The starting design is a 93-residue helical minibinder that lays two helices against a TPR repeat protein from Neisseria. The structures are computed, and every effect on binding is a prediction rather than a measurement.

Target sequence: MKVLRWLAAPSCAIVLALSACANVQPGTYQQAKEAYSKGQYEEAHKIMKALAEQGDANAQNQLGMMFSDGISRSSDYAQAKQWWEKAAAQNHVNAIYHLGLLYENGWGVRPDYAMAVEWYTKAAELGQVNAMVNLAALYESGKGVKRNHRKAAEWYEQAAEKGEVESQFKIGMMYLNGTGVKRNQAKAKHWLAKAAEQGDVKAASVLKKKRM

Starting binder: DDDDDDDDERIELIKELKEMLEKLKKQIEKMLKELAKLIKEFANALKDKKATKIYIKFLKVRIKKQYKDILKALDSYNFIQKDLEEEEEKLKQ

Structure prediction before any mutation:
């Protein structure tokens, strides 16, 4: 039996494959981000594109951001959208959120609040806090979806539970006024106090005014 | 509507709201001075052939963030100012 067959044995192939995956994943992604921060844009782009083409969802999301930001090149929202869609197909939470922003702001597409609602809903269900906040605001204002204060309150409260300060103020006021939820002074005080602890001066003012 | 004790508490609340507004005003003035400094630095960087594209883009990001933070502080000021006006009107009644 030839020595070459032993070198191709499953154990060697597994070790080489694991080494290749390790070398590509932990160091290469971070190396591309470091190159980008140092102004080595073509190198950063080349590395990130290679990782994205291999199916790395983090790299696909980051490559979409690099096409959208216009720092190394003019913004290319069409390519940003394509790469974010590939990452979103793998349930990459931030890529799904970026597609929501793309449709809300009309980045390379006609603004479409209904599409923004759909993308933000998916990201919010996956725990993306900024998507929860933006989705709640769309329900509150009725942009892209029929206005619904109950659904706005539900999403503000979930963002508030994750520590998002503006949502803590929002849901606190909603419980205080009975907007979208049944009026509840104890829950209002709870959320307003948390917002005030994080420096929200409006929450602090309300707590003083209401003697909570 | 018991008059004297409610009026004393309202007067104290009005005083506290005025103090909060004065503090916010000073904070906003400081933030505006910082924004003006950033805008001047950005304008100088555009004239300087030695300034890198990264440095210029970094200044843009900082200016955008500072402006957004000023808008938030102004929103807070207006919210508290409205509360102050309401409490002052109630005191006249």
């Amino acid at each position: 039996m030839k020595v070459l067959r032993w070198l191709a044995a499953p154990s060697c192939a597994i070790v080489l494959a694991l080494s290749a995956c390790a070398n590509v994943q932990p160091g290469t992604y971070q190396q591309a981000k470091e190159a980008y921060s140092k102004g080595q844009y073509e190198e950063a782009h080349k590395i990130m594109k290679a990782l994205a083409e291999q199916g790395d969802a983090n790299a696909q999301n980051q490559l979409g951001m690099m096409f959208s930001d216009g720092i190394s090149r003019s913004s290319d929202y069409a390519q940003a959208k394509q790469w974010w869609e590939k990452a979103a197909a793998q349930n990459h939470v931030n890529a799904i959120y970026h597609l929501g922003l793309l449709y809300e702001n009309g980045w390379g597409v006609r603004p479409d609040y209904a599409m923004a609602v759909e993308w933000y809903t998916k990201a919010a269900e996956l725990g993306q806090v900024n998507a929860m906040v933006n989705l709640a605001a769309l329900y509150e204002s009725g942009k892209g979806v029929k206005r619904n204060h109950r659904k706005a309150a539900e999403w503000y409260e979930q963002a508030a539970e994750k520590g998002e300060v503006e949502s803590q103020f929002k849901i606190g006021m909603m419980y205080l006024n009975g907007t979208g939820v049944k009026r509840n002074q104890a829950k209002a005080k709870h959320w307003l106090a948390k917002a005030a602890e994080q420096g929200d001066v409006k929450a602090a003012s309300v707590l003083k005014k209401k003697r909570m | 509507d018991d008059d004297d004790d409610d009026d004393d508490e309202r007067i104290e609340l009005i005083k506290e709201l005025k103090e909060m507004l004065e503090k916010l005003k000073k904070q906003i003035e400081k933030m505006l001075k910082e924004l003006a400094k950033l805008i001047k630095e950005f304008a100088n960087a555009l004239k300087d052939k030695k300034a890198t594209k990264i440095y210029i883009k970094f200044l843009k990001v900082r200016i955008k963030k500072q402006y957004k933070d000023i808008l938030k502080a102004l929103d807070s000021y207006n919210f508290i100012q409205k509360d102050l006006e309401e409490e002052e009107e109630k005191l006249k009644q």

On the binder's first helix, Leu13, Met20 and Leu24 lie along the target helix spanning Val201 to Lys209. On the second, Phe79 rests against target Phe169, Lys202 and Val206, while Ile54 and Lys57 reach target Tyr41 and the loop around Ile71. Binder acids pair with target Lys202, Lys209 and Arg211, and binder Lys72 pairs with target Glu166. All substitutions are in the binder.

## Mutant 1

Leu13→Phe, Glu16→Asp and Asp75→Met alter a leucine lying against target Lys208 and Lys209, a glutamate grazing Lys208, and an aspartate paired with Lys202. Predicted binding worsens sharply relative to the starting design. No reliable pose emerges, so new contacts cannot be read. Methionine cannot keep the salt bridge and phenylalanine may crowd the lysines, but the effects cannot be separated.

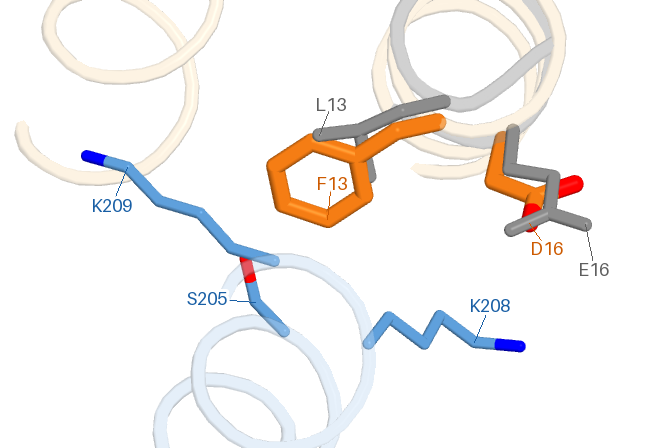
Leu13→Phe and Glu16→Asp are overlaid on the starting pose near target Ser205, Lys208 and Lys209, with old side chains gray, new ones orange and target residues blue. The close-ups each come from a single predicted structure, whose polar contacts are dashed; the text counts only contacts that most of the models share.

## Mutant 2

Glu9→Met, Lys57→Ile and Ser76→Val replace polar residues with hydrophobic ones. Glu9 pairs with target Arg211, Lys57 hydrogen-bonds to the target's Gly70 backbone, and Ser76 touches target Lys202. In modelled binding, this mutant falls far short of the starting design. Its placement is again uncertain, plausibly because the new side chains can supply neither the salt bridge nor the hydrogen bond.

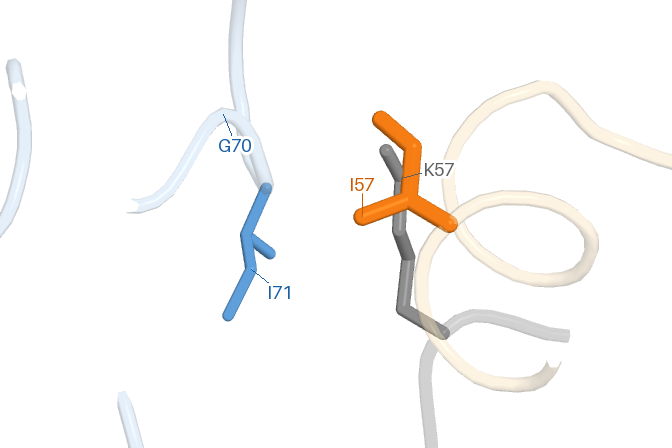
Lys57→Ile is shown with target Gly70 and Ile71.

## Mutant 3

Leu13→Val shortens the side chain against target Lys208 and Lys209, while Phe58→Leu and Val61→Lys change second-helix positions with no consistent target contact. The substitutions seem to enhance predicted affinity, and this mutant becomes the current lead. Val13 only brushes the lysines and Arg211, and Leu58 and Lys61 both graze target Ile71. Binder Leu17 now meets target Ser205, while binder Glu87 stays against target Lys209 without its salt bridge. Less bulk may let the helices settle differently, though these light contacts offer no clear explanation.

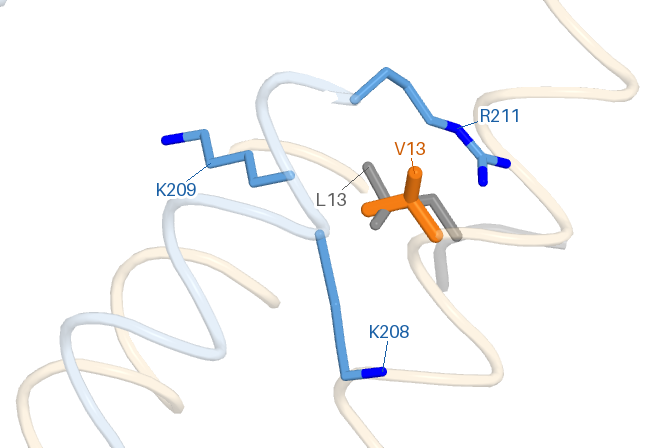
Leu13→Val is shown with target Lys208, Lys209 and Arg211.

## Mutant 4

Val13→Ala trims that lightly touching residue further, and Lys57→His replaces the lysine that contacts target Gly70 and Ile71. Computed binding worsens against the current lead. Ala13 barely reaches Lys208, and His57 keeps the Ile71 contact but loses the Gly70 hydrogen bond. Histidine may be too short to reach that backbone, although the smaller residue at 13 could also contribute.

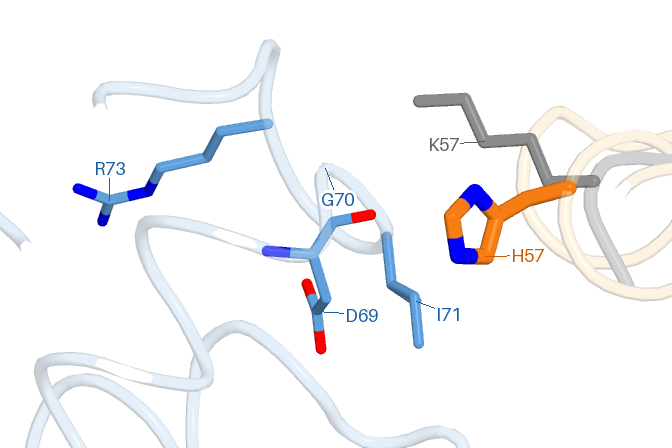
Lys57→His is shown with target Asp69, Gly70, Ile71 and Arg73.

## Mutant 5

Leu17→Phe enlarges the first-helix residue against target Ser205, and Lys57→Arg changes the hydrogen-bond donor facing target Gly70. This mutant is predicted to outperform the current lead and takes its place. Phe17 spans target Ser205 and Lys209. Arg57 gives up the Gly70 bond, lies along target Ile71 and Arg73, and hydrogen-bonds to Ser74. Binder Asp6 also pairs with target Arg211. Arginine's reach and multiple donors probably suit the loop, though the aromatic ring may share the credit.

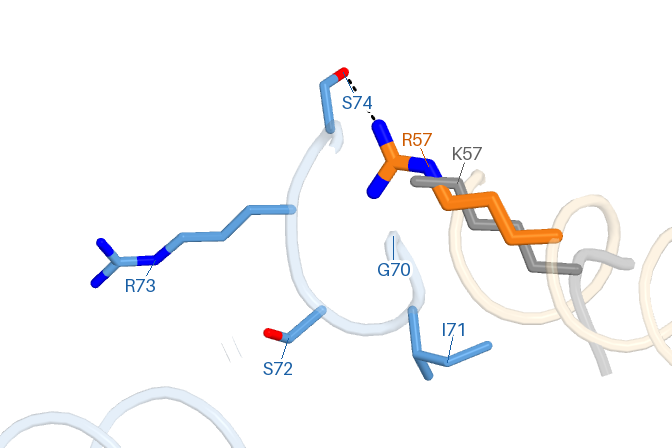
Lys57→Arg is shown with the target loop from Gly70 to Ser74.

## Mutant 6

Arg10→Thr changes a first-helix residue with no lasting target contact, and Ile80→Val shortens one resting on target Val201 and Ser205. The pair appears to raise computed affinity and is carried forward. Thr10 hydrogen-bonds to target Arg211, which now pairs with binder Glu87 instead of Asp6. Val80 touches only lightly, while binder Phe79 and Asp83 gain contact with target Ser205. Removing a positive charge near Arg211 may help, as may leaving the second helix room to settle.

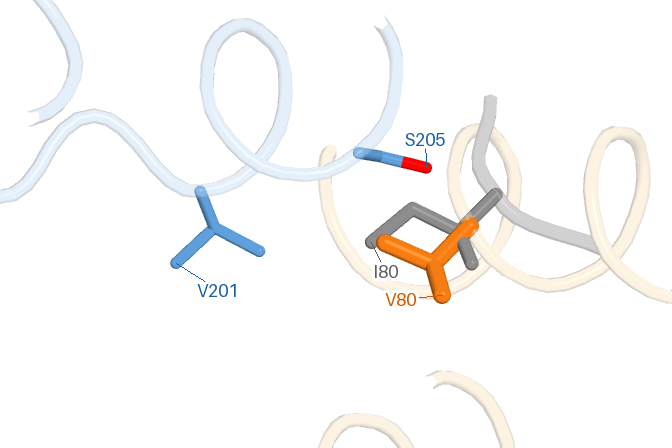
Ile80→Val is shown with target Val201 and Ser205.

## Mutant 7

Ile54→Pro changes the residue against target Tyr41 and Ser72, and Lys82→Gly removes a side chain with no regular target contact. Predicted binding holds, and the current lead stays. Pro54 keeps both contacts and Gly82 makes none, while binder Arg57 loses its bond to target Ser74. Proline is probably tolerated because position 54 lies near the start of the second helix, where it disrupts little.

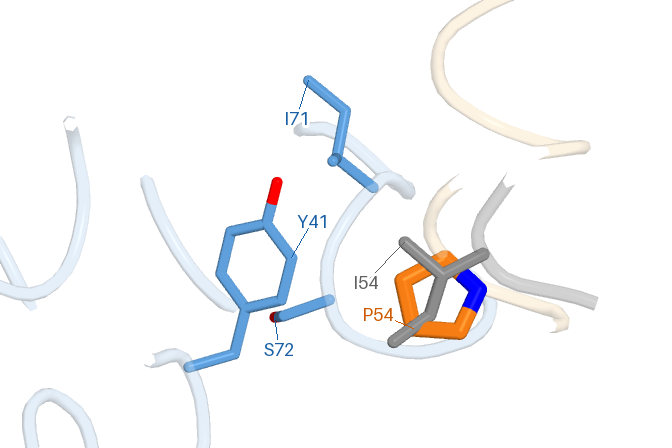
Ile54→Pro is shown with target Tyr41, Ile71 and Ser72.

## Mutant 8

This mutant combines Glu9→Asp, Ser76→Asp and Asp83→Asn. Glu9 pairs with target Arg211, Ser76 skims target Val201 and Lys202, and Asp83 bonds to target Ser205 and pairs with Lys209. Its modelled binding parallels the current lead's, and it is not kept. Asp9 barely reaches Arg211, Asp76 rests on Val201, and Asn83 hydrogen-bonds to both Ser205 and Lys209. These contacts may offset the two lost salt bridges.

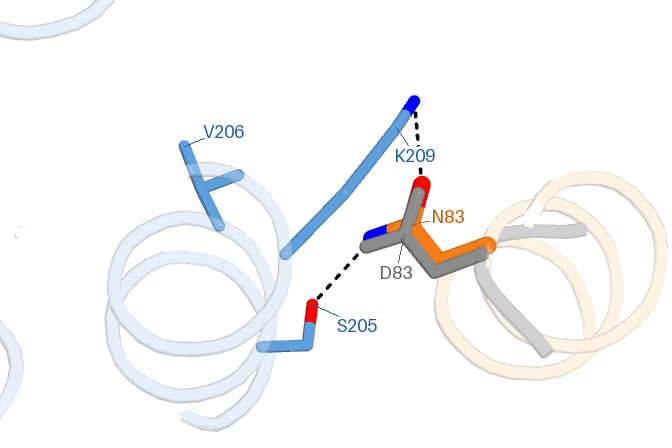
Asp83→Asn is shown with target Ser205, Val206 and Lys209.

## Mutant 9

Thr10→Asp and Glu87→Asp alter two partners of target Arg211, held by a hydrogen bond and a salt bridge respectively. They seem to diminish predicted affinity greatly. Asp10 forms a salt bridge with Arg211, but Asp87 loses its own and only grazes target Lys209. Glutamate's extra reach may matter at 87, or a charge may be unsuitable at 10.

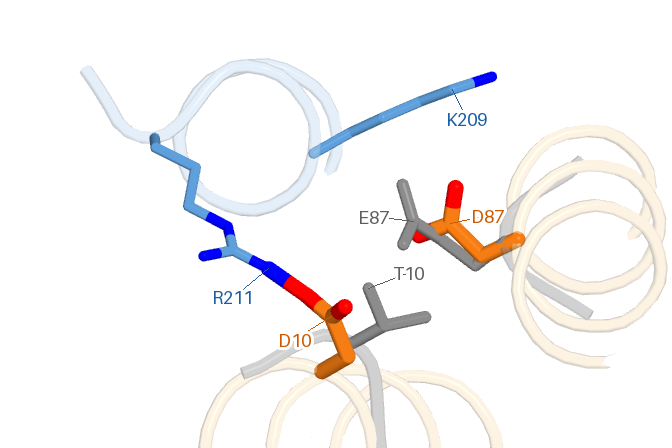
Thr10→Asp and Glu87→Asp are shown with target Lys209 and Arg211.

## Mutant 10

Met20→Gln, Ile54→Phe and Phe79→Tyr change three nonpolar contacts. Met20 covers target Ala204, Ser205 and Lys208, Ile54 meets target Tyr41 and Ser72, and Phe79 sits among target Phe169, Lys202, Ser205 and Val206. Computed binding worsens markedly. Gln20 merely brushes target Val201, Phe54 retains only Tyr41, and Tyr79 loses Ser205. Losing methionine's hydrophobic packing is a likely cost, though the added hydroxyl at 79 or bulk at 54 could also hurt.

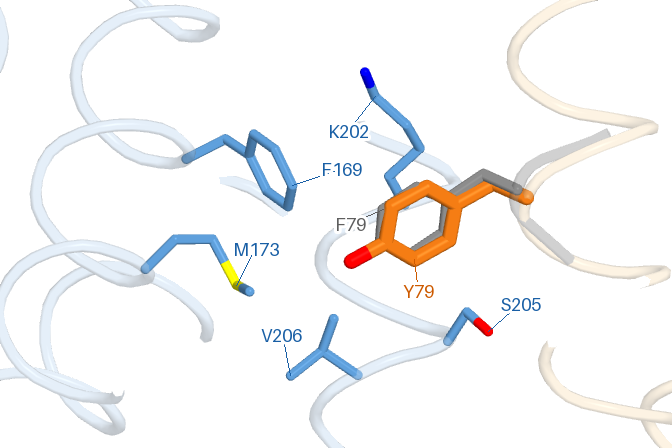
Phe79→Tyr is shown with target Phe169, Met173, Lys202, Ser205 and Val206.

## Mutant 11

Ile54→Pro, facing target Tyr41 and Ser72, is now paired with Asp83→Asn, facing target Ser205 and Lys209. The mutant is predicted to match the current lead, which is retained. Pro54 touches only Tyr41, and Asn83 again hydrogen-bonds to both partners. As in mutant 8, hydrogen bonding seems able to stand in for charge at 83.

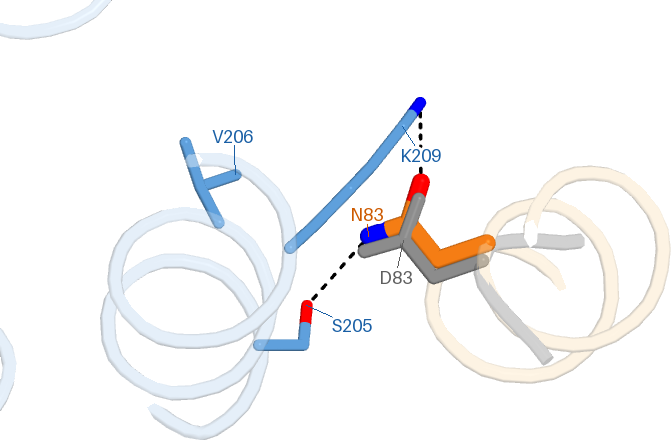
Asp83→Asn is shown beside target Ser205, Val206 and Lys209.

## Mutant 12

Phe17→Leu removes the ring now lying across target Ser205, Lys208 and Lys209, and Lys61→Ala shortens a side chain resting on target Ile71. The substitutions seem to leave modelled affinity intact and are not adopted. Leu17 keeps Ser205 and Lys208, while Ala61 barely meets Ile71. Neither larger side chain appears essential, perhaps because binder Met20 and Glu87 pick up contacts with target Val201 and Lys209.

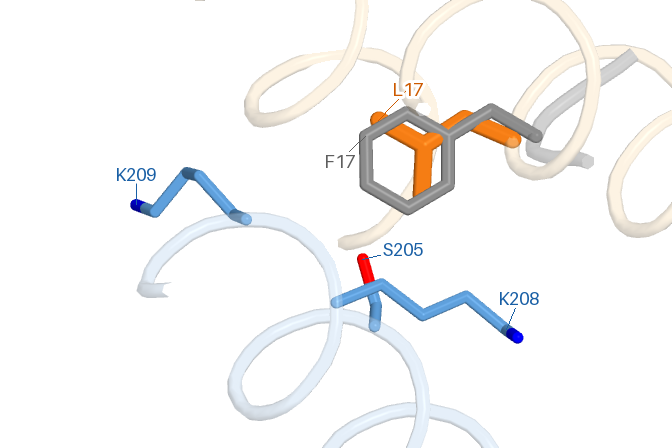
Phe17→Leu is shown with target Ser205, Lys208 and Lys209.

## Mutant 13

Asn44→Asp changes a first-helix residue without steady target contact. It accompanies Ile54→Pro, against target Tyr41 and Ser72, and Ser76→Asp, just touching target Val201 and Lys202. Predicted binding improves, making this the current lead. Pro54 keeps both neighbours, Asp76 rests on Val201, and Asp44 still has no partner. Binder Lys61 gains a hydrogen bond to the target's Asp69 backbone, while binder Arg57 loses its bond to target Ser74. Added negative charge may complement this lysine-rich site, but Pro54 and Asp76 both appeared in neutral mutants, and the cause remains unclear.

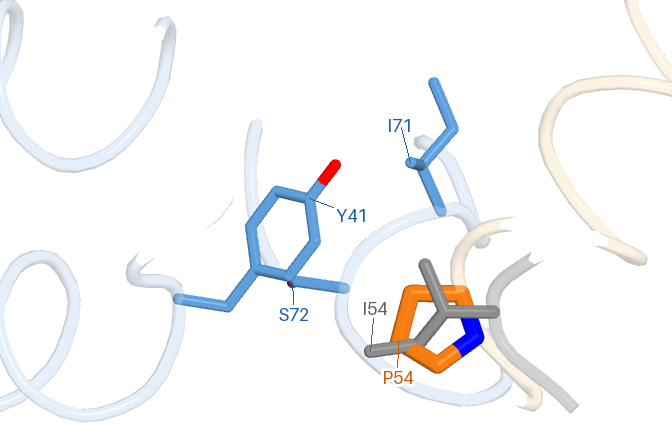
Ile54→Pro is shown beside target Tyr41, Ile71 and Ser72.

## Mutant 14

This mutant carries Thr10→Leu, Arg57→Phe and Phe79→Met. Thr10 bonds to target Arg211, Arg57 now bonds to the target backbone from Gly70 to Ser72, and Phe79 sits against target Phe169, Lys202, Ser205 and Val206. Its computed binding badly underperforms the current lead's. No dependable pose is found. Removing hydrogen bonds at both ends of the interface, along with the aromatic ring between them, probably leaves too little to anchor it.

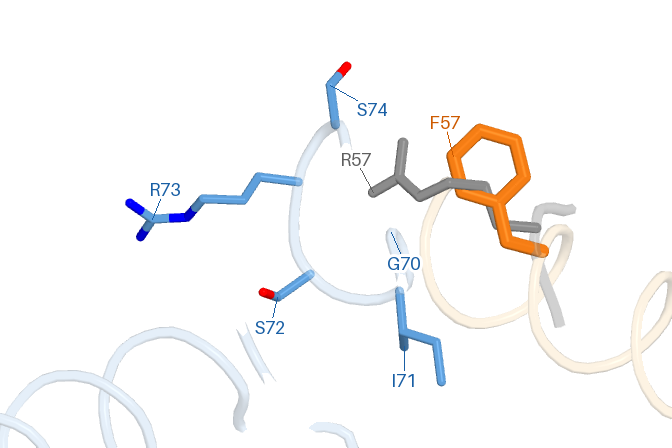
Arg57→Phe is shown with the target loop from Gly70 to Ser74.

## Mutant 15

Pro54→Met changes the contact with target Tyr41 and Ser72, Val80→Thr adds a hydroxyl near target Val201 and Ser205, and Lys90→Val removes a positive charge near target Arg211. Together they appear to reduce predicted affinity steeply. Met54 trades Ser72 for target Ile71, Thr80 touches as lightly as valine, and Val90 has no stable contact. These modest shifts do not explain so large a loss.

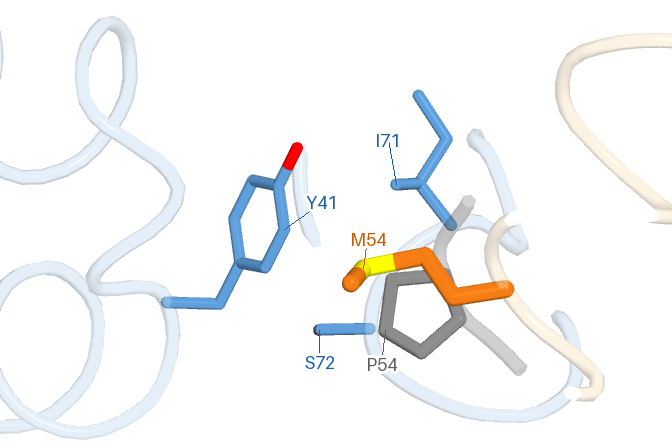
Pro54→Met is shown with target Tyr41, Ile71 and Ser72.

## What this target favors

Mutant 13 is the best design overall, with a confidently modelled interface and far better predicted binding than the start. It carries Arg10→Thr, Leu13→Val, Leu17→Phe, Asn44→Asp, Ile54→Pro, Lys57→Arg, Phe58→Leu, Val61→Lys, Ser76→Asp and Ile80→Val.

Final binder: DDDDDDDDETIEVIKEFKEMLEKLKKQIEKMLKELAKLIKEFADALKDKKATKPYIRLLKKRIKKQYKDILKALDDYNFVQKDLEEEEEKLKQ

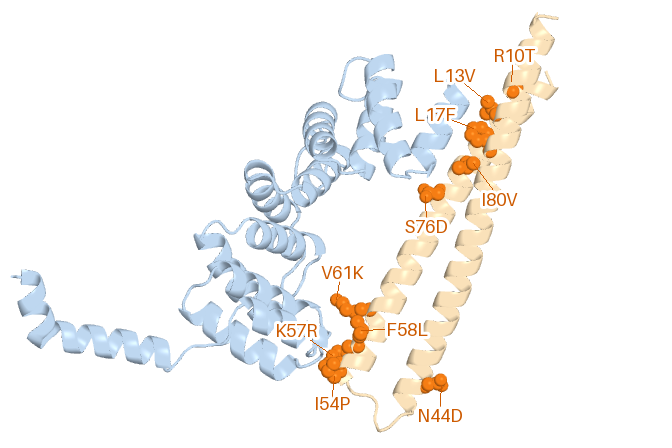
The final complex has the target in pale blue and the binder in pale orange, with side chains that differ from the start as orange spheres.

Because substitutions came in groups, each positional preference is an inference. The predictions favor nonpolar packing along the target helix from Val201 to Lys209, supplied by binder Met20, Leu24, Phe79 and either Phe or Leu at 17. Valine suits binder positions 13 and 80. Around this patch, they favor acids facing the target's positive charges: Glu16 to Lys208, Asp75 to Lys202, Glu86 to Lys209, and Glu9 and Glu87 to Arg211, supported by binder Thr10. Position 83 accepts Asp or Asn, and 76 accepts Ser or Asp. At the target's Gly70 loop, they favor a long hydrogen-bond donor such as Arg at binder 57, with Pro or Ile at 54 against target Tyr41.

The predictions argue against combinations that replace polar anchors with hydrophobic residues, shorten the side chain at 57 or 87, put Phe or Met at 54, or replace Met20 and Phe79.